# Designing a minibinder for a Nocardia SRPBCC family protein

The target is an SRPBCC family protein from Nocardia.

Target sequence: MAFAIQRTIDAPIEVVFDWLAEVTNYARVPGIFRAISTSPGAPDPRGVGLRREVSAAGVLFSEEITEFTPPSRIGYVVRRSKPSLPHRGGTIELRPEGDRTLVVWTIFFQVSTPVIGKAATALGAVALGAGFRLILATAARECRRGVRS

Starting binder: DLFYFFLFQIEYADAVDELPDDEDDDEDFKELTRSYEKALKGGEEDRKEFKAVLKAFVERRKRQ

A model of the two together, with the target as the first chain:
């Protein structure tokens, strides 16, 4: 199962991509208390093979970058979470829209049963989606400041 | 604790999404953010404070 969130950010695509690719930026998102790289990728240290840990109030996500196509795409998998949550990975796609950038973050998660799973899937999407919305909101504010004026 | 984490995150994100990107230095927004993060780590009094600050924040912005 997958759901997507999106936001248009008032900054050039390269600025937005660099922000999203640098995991330490996520520690400035309200509710994220730790965001670090634990092992670099190769050939790009931010790219494929990068392992990272993101902690938000009682949940630790251990992730690995699996796709890295600057300036338009980052893909990752969740290696594990503690406690175990159904979030399995995601893709971040960026498209230029004039001087602005459309970001589409697609989140993959595991579905249990079709009948009850559909209602639980909708609630899970709202709950998980809120965190990603906060990441994109922070990116929008910081990228706008980085462009200046 | 996970229950309050997701519940408060949803409420906080909804408030943040209504704020224009150029208002992140707003003192009311900074207070909301501090109370949100305190509620994520704290107990019943911190959770009550976040709900009160959130309600005041939403009401104040409706008048503007």

All structures and outcomes here are computed, and none has been confirmed by experiment.

## 1. Positions 5, 33, 36 and 40

Problem: The binder takes F to M at position 5, T to Y at 33, Y to V at 36 and L to F at 40. F5, in its first helix, touches target A56 and A57. In its second helix, T33 and Y36 touch target P30, and L40 touches target F33 and A57. Is the predicted binder better, worse or equivalent?

Solution: Far worse. No reliable pose emerges, so no single substitution can be blamed. The starting design remains the current lead.

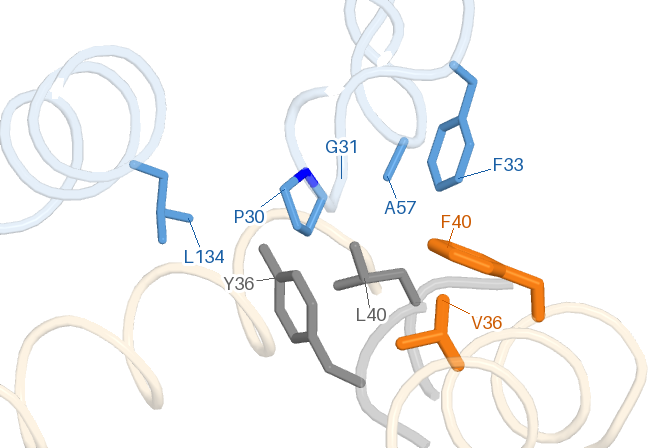
L to F at 40 and Y to V at 36 are overlaid on the earlier pose near target P30, F33 and A57, with old side chains gray, new ones orange and target residues blue. These views use one predicted model apiece and draw its polar contacts as dashes; the discussion ignores those that don't recur across predictions.

## 2. Positions 13, 16, 40 and 41

Problem: Binder A13 and V16 meet target L134, while L40 and K41 meet target F33. Do A to G at position 13, V to I at 16, L to Q at 40 and K to L at 41 improve predicted recognition?

Solution: No, it worsens greatly, and the placement is uncertain. Glycine may loosen the helix, and glutamine may suit the nonpolar patch poorly.

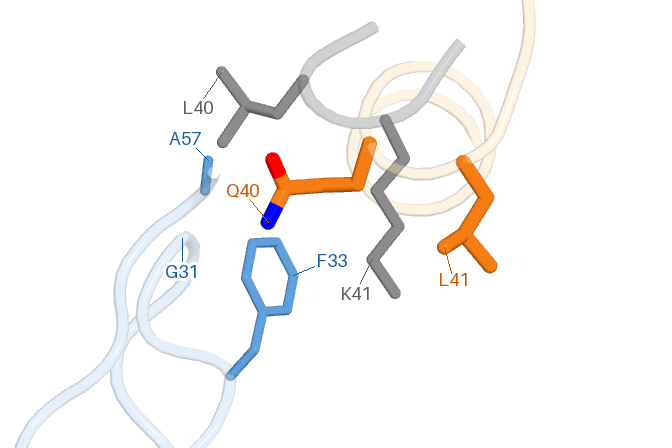
L to Q at 40 and K to L at 41 are overlaid on the earlier pose near target F33 and A57.

## 3. Positions 5 and 40

Problem: Binder F5 and L40 both rest against target A57. Characterise the predicted outcome of F to M at position 5 with L to I at 40.

Solution: Binding is essentially unchanged, and the lead stays. M5 touches target A57 and G58, while I40 keeps only target F33. Both remain hydrophobic, which may explain the tolerance.

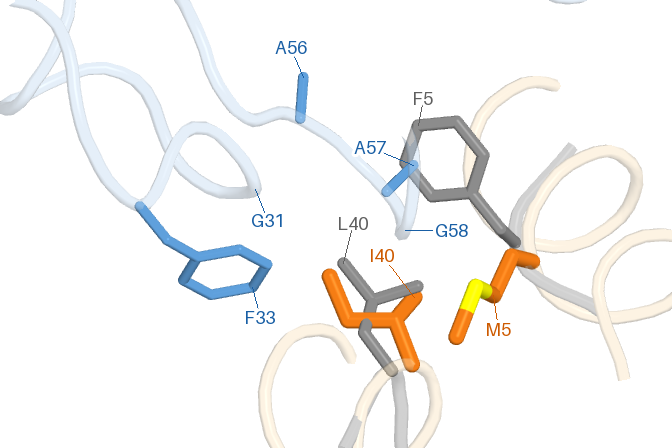
L to I at 40 and F to M at 5 appear near target F33, A57 and G58.

## 4. Positions 36 and 40

Problem: Binder Y36 covers target P30, and L40 lies against target F33 and A57. Assume Y to F at position 36 and L to F at 40. Is binding predicted to drop?

Solution: Yes, steeply, with no dependable pose. The lost hydroxyl may matter, the new ring at 40 may crowd its site, or both.

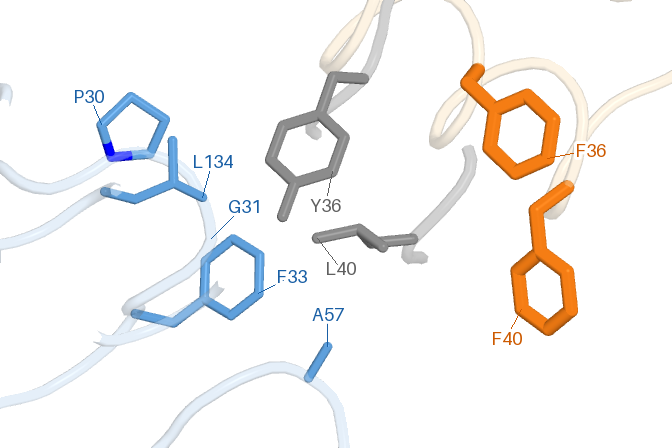
L to F at 40 and Y to F at 36 are overlaid on the earlier pose near target P30, F33 and A57.

## 5. Positions 5, 10, 16 and 40

Problem: Binder F5 and L40 touch target A57, I10 touches target V126 and A127, and V16 touches target L134. Is F to Y at position 5, with I to S at 10, V to A at 16 and L to M at 40, predicted to be beneficial, detrimental or neutral?

Solution: Strongly detrimental. The complex cannot be placed with confidence. Shrinking positions 10 and 16 plausibly removes useful hydrophobic surface.

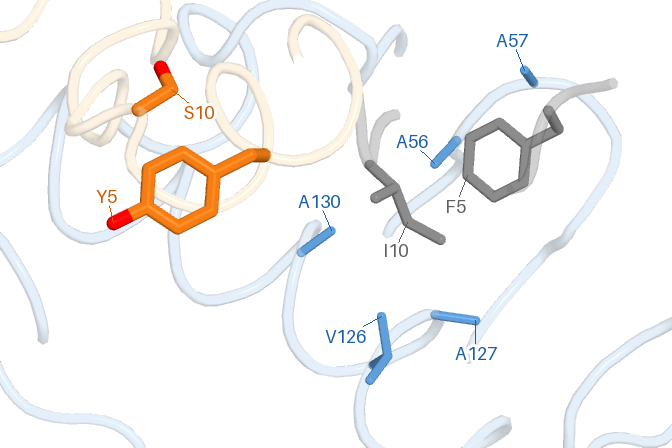
F to Y at 5 and I to S at 10 are overlaid on the earlier pose near target A57, V126 and A127.

## 6. Positions 5, 12, 16 and 24

Problem: Binder F5 touches target A57, Y12 and V16 share target L134, and loop residue D24 forms a salt bridge with target R145. Evaluate F to R at position 5, Y to Q at 12, V to T at 16 and D to N at 24: better, worse or equivalent in prediction?

Solution: Much worse, without a trustworthy pose. Polar side chains at 12 and 16 may be poor partners for the target's leucine.

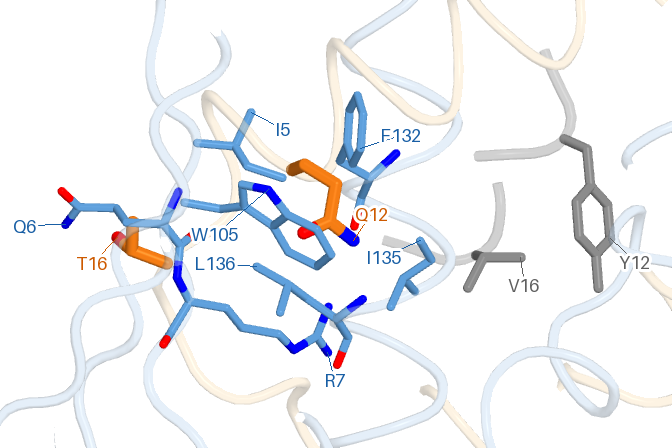
V to T at 16 and Y to Q at 12 are overlaid on the earlier pose, with target R7, F132 and I135 among the residues drawn.

## 7. Positions 5 and 24

Problem: Binder F5 rests on target A56 and A57, and D24 touches target R141 and pairs with R145. Do F to N at position 5 and D to L at 24 improve predicted recognition?

Solution: Yes, and this variant becomes the current lead. N5 hydrogen-bonds to the backbone of target A57, while L24 gives up the salt bridge but still packs against target R141. Binder F3 and F6 also gain target L123. An amide suits exposed loop backbone, though either substitution could be responsible.

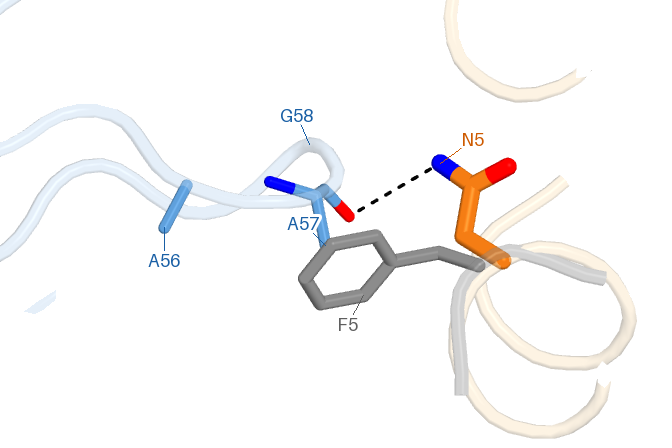
F to N at 5 appears beside target A56, A57 and G58.

## 8. Positions 6, 9, 13 and 40

Problem: Binder F6 nestles among target V59, L85, L123, G124 and A127. Q9 hydrogen-bonds to the target's A127 backbone, A13 touches target A130 and L134, and L40 touches target F33. What is the predicted outcome of F to L at position 6, Q to K at 9, A to S at 13 and L to F at 40?

Solution: Severely impaired binding, with no settled pose. Leucine may underfill the site at 6, and phenylalanine at 40 again accompanies a large loss.

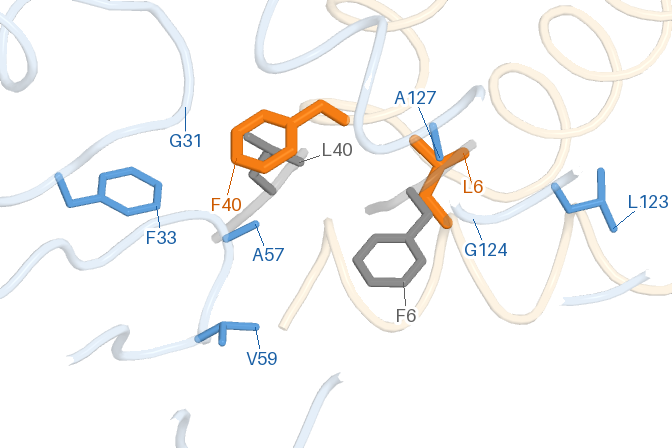
F to L at 6 and L to F at 40 appear near target F33, V59, L123 and A127.

## 9. Positions 14 and 59

Problem: Binder D14 forms a salt bridge with target R133, while E59, in the third helix, has no lasting target contact. With D to N at position 14 and E to A at 59, is binding expected to drop?

Solution: No, it is expected to stay about level, so the lead is kept. N14 hydrogen-bonds to R133, and A59 stays out of contact. A neutral polar partner apparently suffices here.

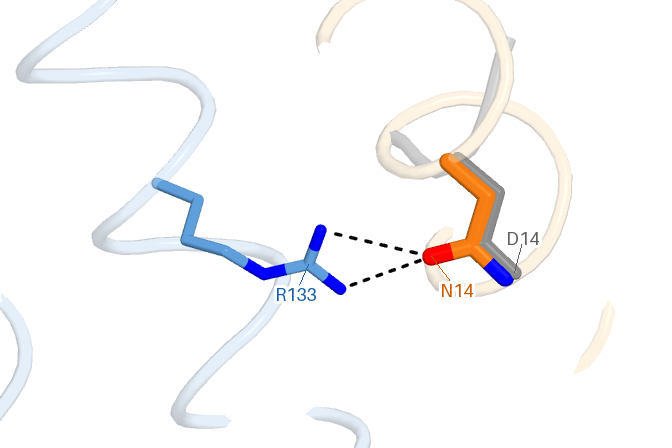
D to N at 14 appears beside target R133.

## 10. Positions 12 and 36

Problem: Binder Y12 touches target P30 and L134, and Y36 touches target P30 and G31. Label the predicted effect of Y to M at position 12 with Y to F at 36: beneficial, detrimental or neutral?

Solution: Heavily detrimental, and the pose is unreliable. Every replacement of Y36 so far accompanies a large loss, suggesting that tyrosine matters, although it is never changed alone.

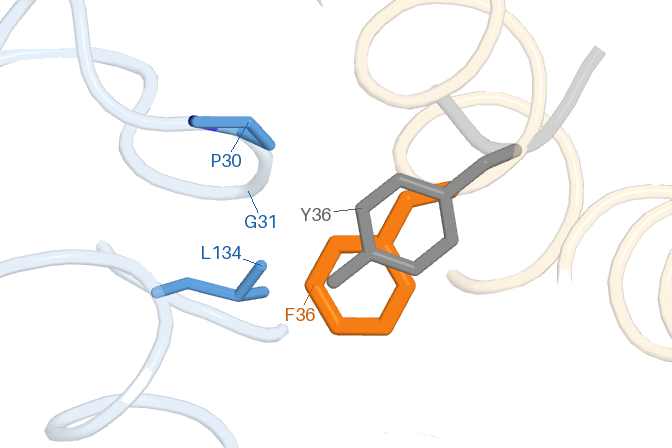
Y to F at 36 appears near target P30, G31 and L134.

## 11. Positions 10, 17, 21 and 25

Problem: Binder I10 touches target V126 and A127, while D17, D21 and D25 pair with target R133, R7 and R145 respectively. Do I to F at position 10, D to W at 17, D to E at 21 and D to W at 25 make a better, worse or equivalent predicted binder?

Solution: A far worse one, with no credible placement. Trading acids for bulky rings probably suits this arginine-rich surface badly.

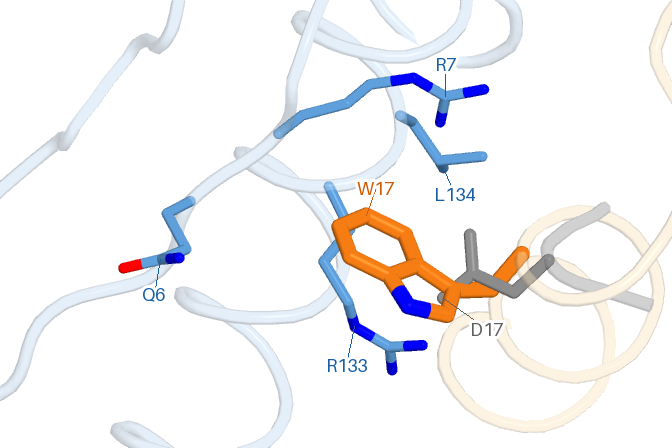
D to W at 17 is overlaid on the earlier pose near target R7 and R133.

## 12. Positions 5 and 41

Problem: Binder N5 bonds to the target's A57 backbone, and K41 leans on target F33. Does modelled recognition improve with N to I at position 5 and K to A at 41?

Solution: No, it worsens. I5 still touches A57, but its side chain cannot hydrogen-bond, and A41 no longer reaches the target. Either loss could explain the decline.

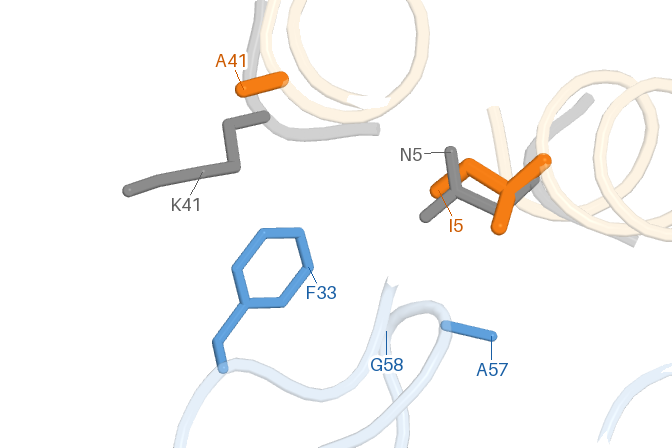
N to I at 5 and K to A at 41 appear near target F33 and A57.

## 13. Positions 13, 14, 22 and 40

Problem: Binder A13 touches target A130 and L134, D14 pairs with target R133, D22 grazes target R144, and L40 touches target F33 and A57. Characterise predicted binding after A to G at position 13, D to N at 14, D to N at 22 and L to V at 40.

Solution: Greatly impaired, with the pose in doubt. Since N14 is tolerated in variant 9, suspicion falls on the others, perhaps the reduced packing at 13 and 40.

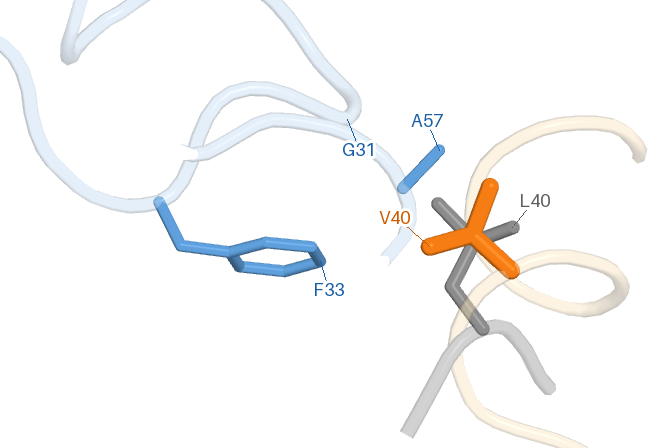
L to V at 40 appears near target G31, F33 and A57.

## 14. Positions 6 and 10

Problem: Binder F6 fills the site around target V59, L85 and L123, and I10 touches target V126 and A127. Assume F to W at position 6 and I to V at 10. Is binding predicted to fall?

Solution: Yes. V10 keeps its partners, but W6 loses target V59, and binder N5 loses its hydrogen bond to the target backbone. The larger ring may nudge the helix out of place.

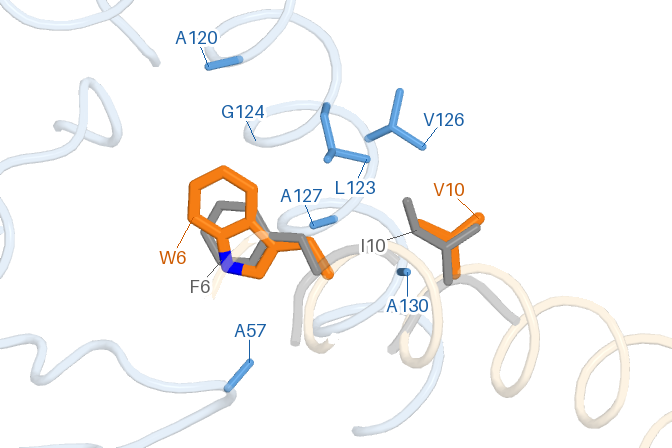
F to W at 6 and I to V at 10 appear near target L123, V126 and A127.

## 15. Positions 8, 19, 29 and 31

Problem: Binder F8 (first helix), L19 (loop), F29 and E31 (second helix) make no steady target contact. Choose a predicted label for F to L at position 8, L to F at 19, F to Y at 29 and E to K at 31: beneficial, detrimental or neutral.

Solution: Beneficial, and all four enter the current lead. None touches the target steadily, so direct contacts do not explain the gain. The binder's loop may settle differently: D21 switches from target R7 to R141, D22 pairs with target R144, and D25 releases target R145.

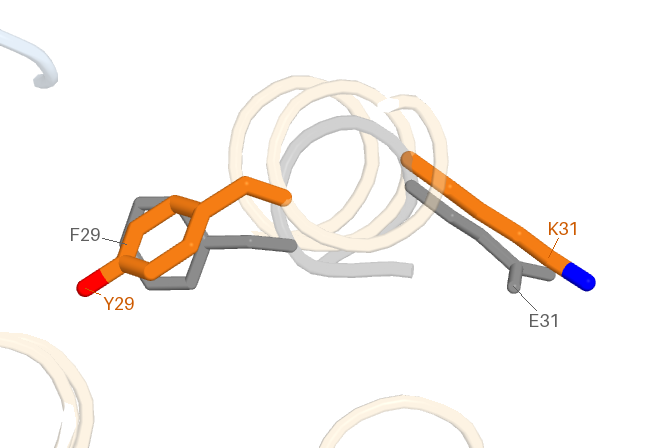
F to Y at 29 and E to K at 31 appear with no target residue close enough to draw.

## 16. Positions 6, 10, 13 and 17

Problem: Binder F6 touches target L85, L123, G124 and A127, I10 touches target V126 and A127, A13 touches target A130 and L134, and D17 pairs with target R133. Evaluate F to V at position 6, I to L at 10, A to V at 13 and D to Y at 17: is predicted binding better, worse or equivalent?

Solution: Far worse. V6 retains only target A127 and L10 only V126, while V13 keeps its partners. Y17 makes a backbone hydrogen bond with target R7, but binder positions 14 and 17 both lose their salt bridges to R133. Thinner packing and lost charge pairing probably combine.

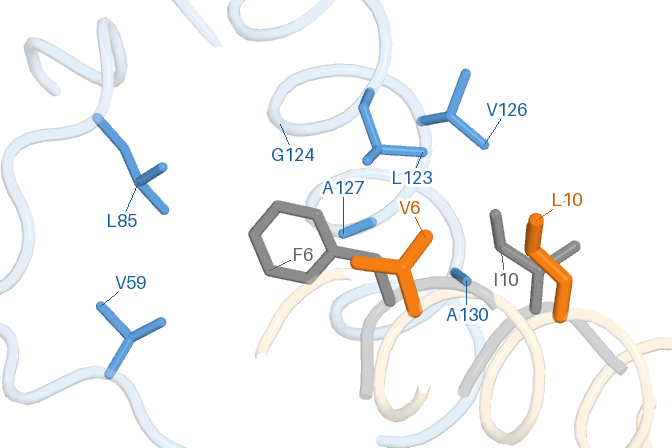
F to V at 6 and I to L at 10 appear near target L85, L123, V126 and A127.

## 17. Positions 7 and 17

Problem: Binder L7 only brushes target L123, and D17 pairs with target R133. Do L to M at position 7 and D to S at 17 improve predicted recognition?

Solution: No, it declines. M7 stays peripheral, S17 offers R133 only a hydrogen bond, and binder V16 loses target L134. Charge seems to matter more at 17 than at 14.

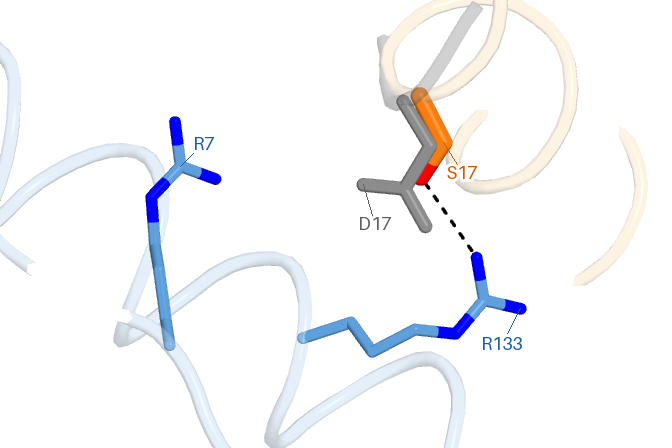
D to S at 17 appears near target R7 and R133.

## 18. Positions 9, 12, 22 and 27

Problem: Binder Q9 bonds to the target's A127 backbone, Y12 touches target P30 and L134, D22 pairs with target R144, and E27 has no stable contact. What is the predicted outcome of Q to M at position 9, Y to M at 12, D to V at 22 and E to P at 27?

Solution: Improved binding, making this the current lead. M9 packs against target A57, M12 keeps the tyrosine's partners, V22 makes a backbone hydrogen bond with target R141, and P27 stays clear. Binder D17 also gains a salt bridge with target R7. Flexible methionines may fit the nonpolar surface well, though the credit cannot be divided. The tolerance of M12 here points further toward F36 as the trouble in variant 10.

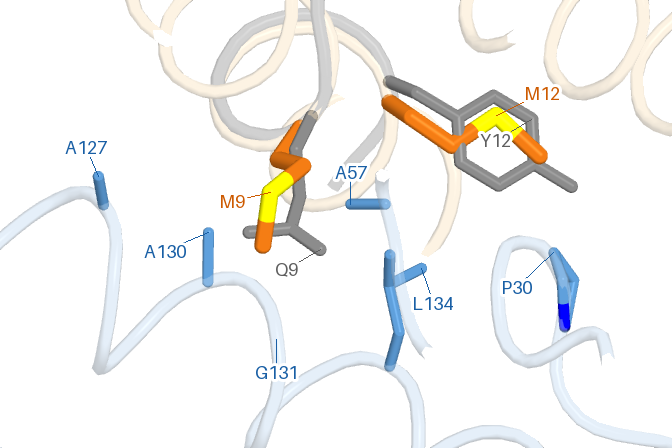
Q to M at 9 and Y to M at 12 appear near target P30, A57 and L134.

## 19. Positions 13 and 16

Problem: Binder A13 sits against target A130, R133 and L134, while V16 touches target L134 and makes a backbone hydrogen bond with R141. With A to Q at position 13 and V to W at 16, is binding predicted to drop?

Solution: Yes, sharply. Q13 keeps its partners and W16 additionally reaches target P30, A137 and T138, yet binder D14 and D17 lose their salt bridges to R133. The added bulk may push these acids out of reach.

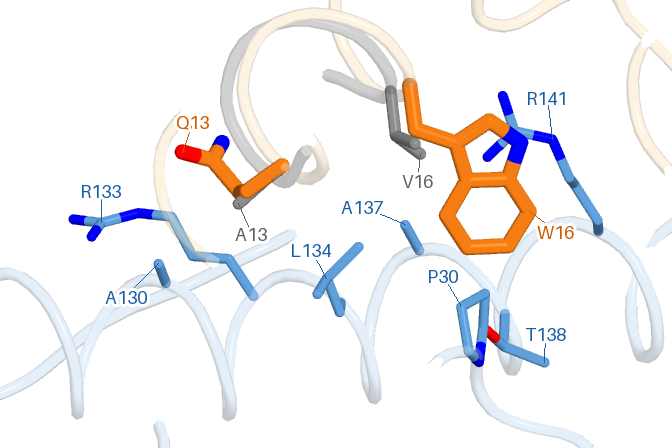
V to W at 16 and A to Q at 13 appear near target P30, R133, L134 and R141.

## What this target wants

The best design is variant 18, which also carries the substitutions of variants 7 and 15. Its modelled interface is confident, and it is predicted to bind far better than the start.

Final binder: DLFYNFLLMIEMADAVDEFPDVELDDPDYKKLTRSYEKALKGGEEDRKEFKAVLKAFVERRKRQ

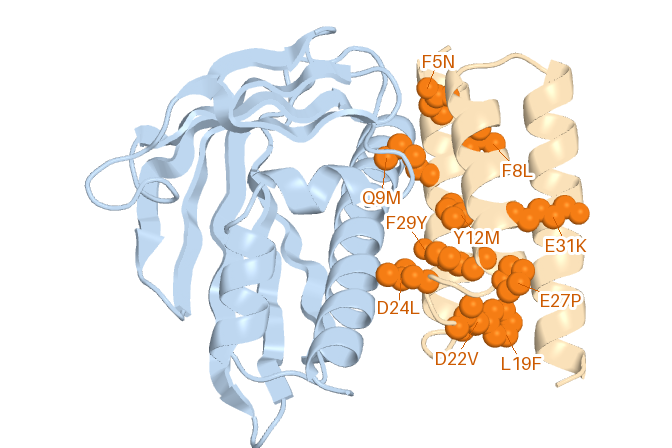
The final complex has the target in pale blue, the binder in pale orange and side chains that differ from the start as orange spheres.

Along the binder's first helix, the predictions favor hydrophobic side chains of well-matched size: F6 against target L85 and A127, M9 against A57, I10 against V126 and A127, and M12, a small A13 and a compact V16 around L134. They also favor N5, which bonds to the target's A57 backbone, and an acid at 17 for target R7 and R133. Position 14 accepts aspartate or asparagine.

The favored loop meets target R141 and R144 largely through backbone hydrogen bonds, helped by binder E23 pairing with R144 and L24 packing against R141. In the second helix, the predictions favor Y36 over target P30 and G31, with leucine (or possibly isoleucine) at 40 and K41 against target F33.

They disfavor resizing positions 6, 10, 13 and 16, removing the charge at 17, replacing Y36 and placing phenylalanine at 40. Because the substitutions come in groups, each of these preferences remains an inference.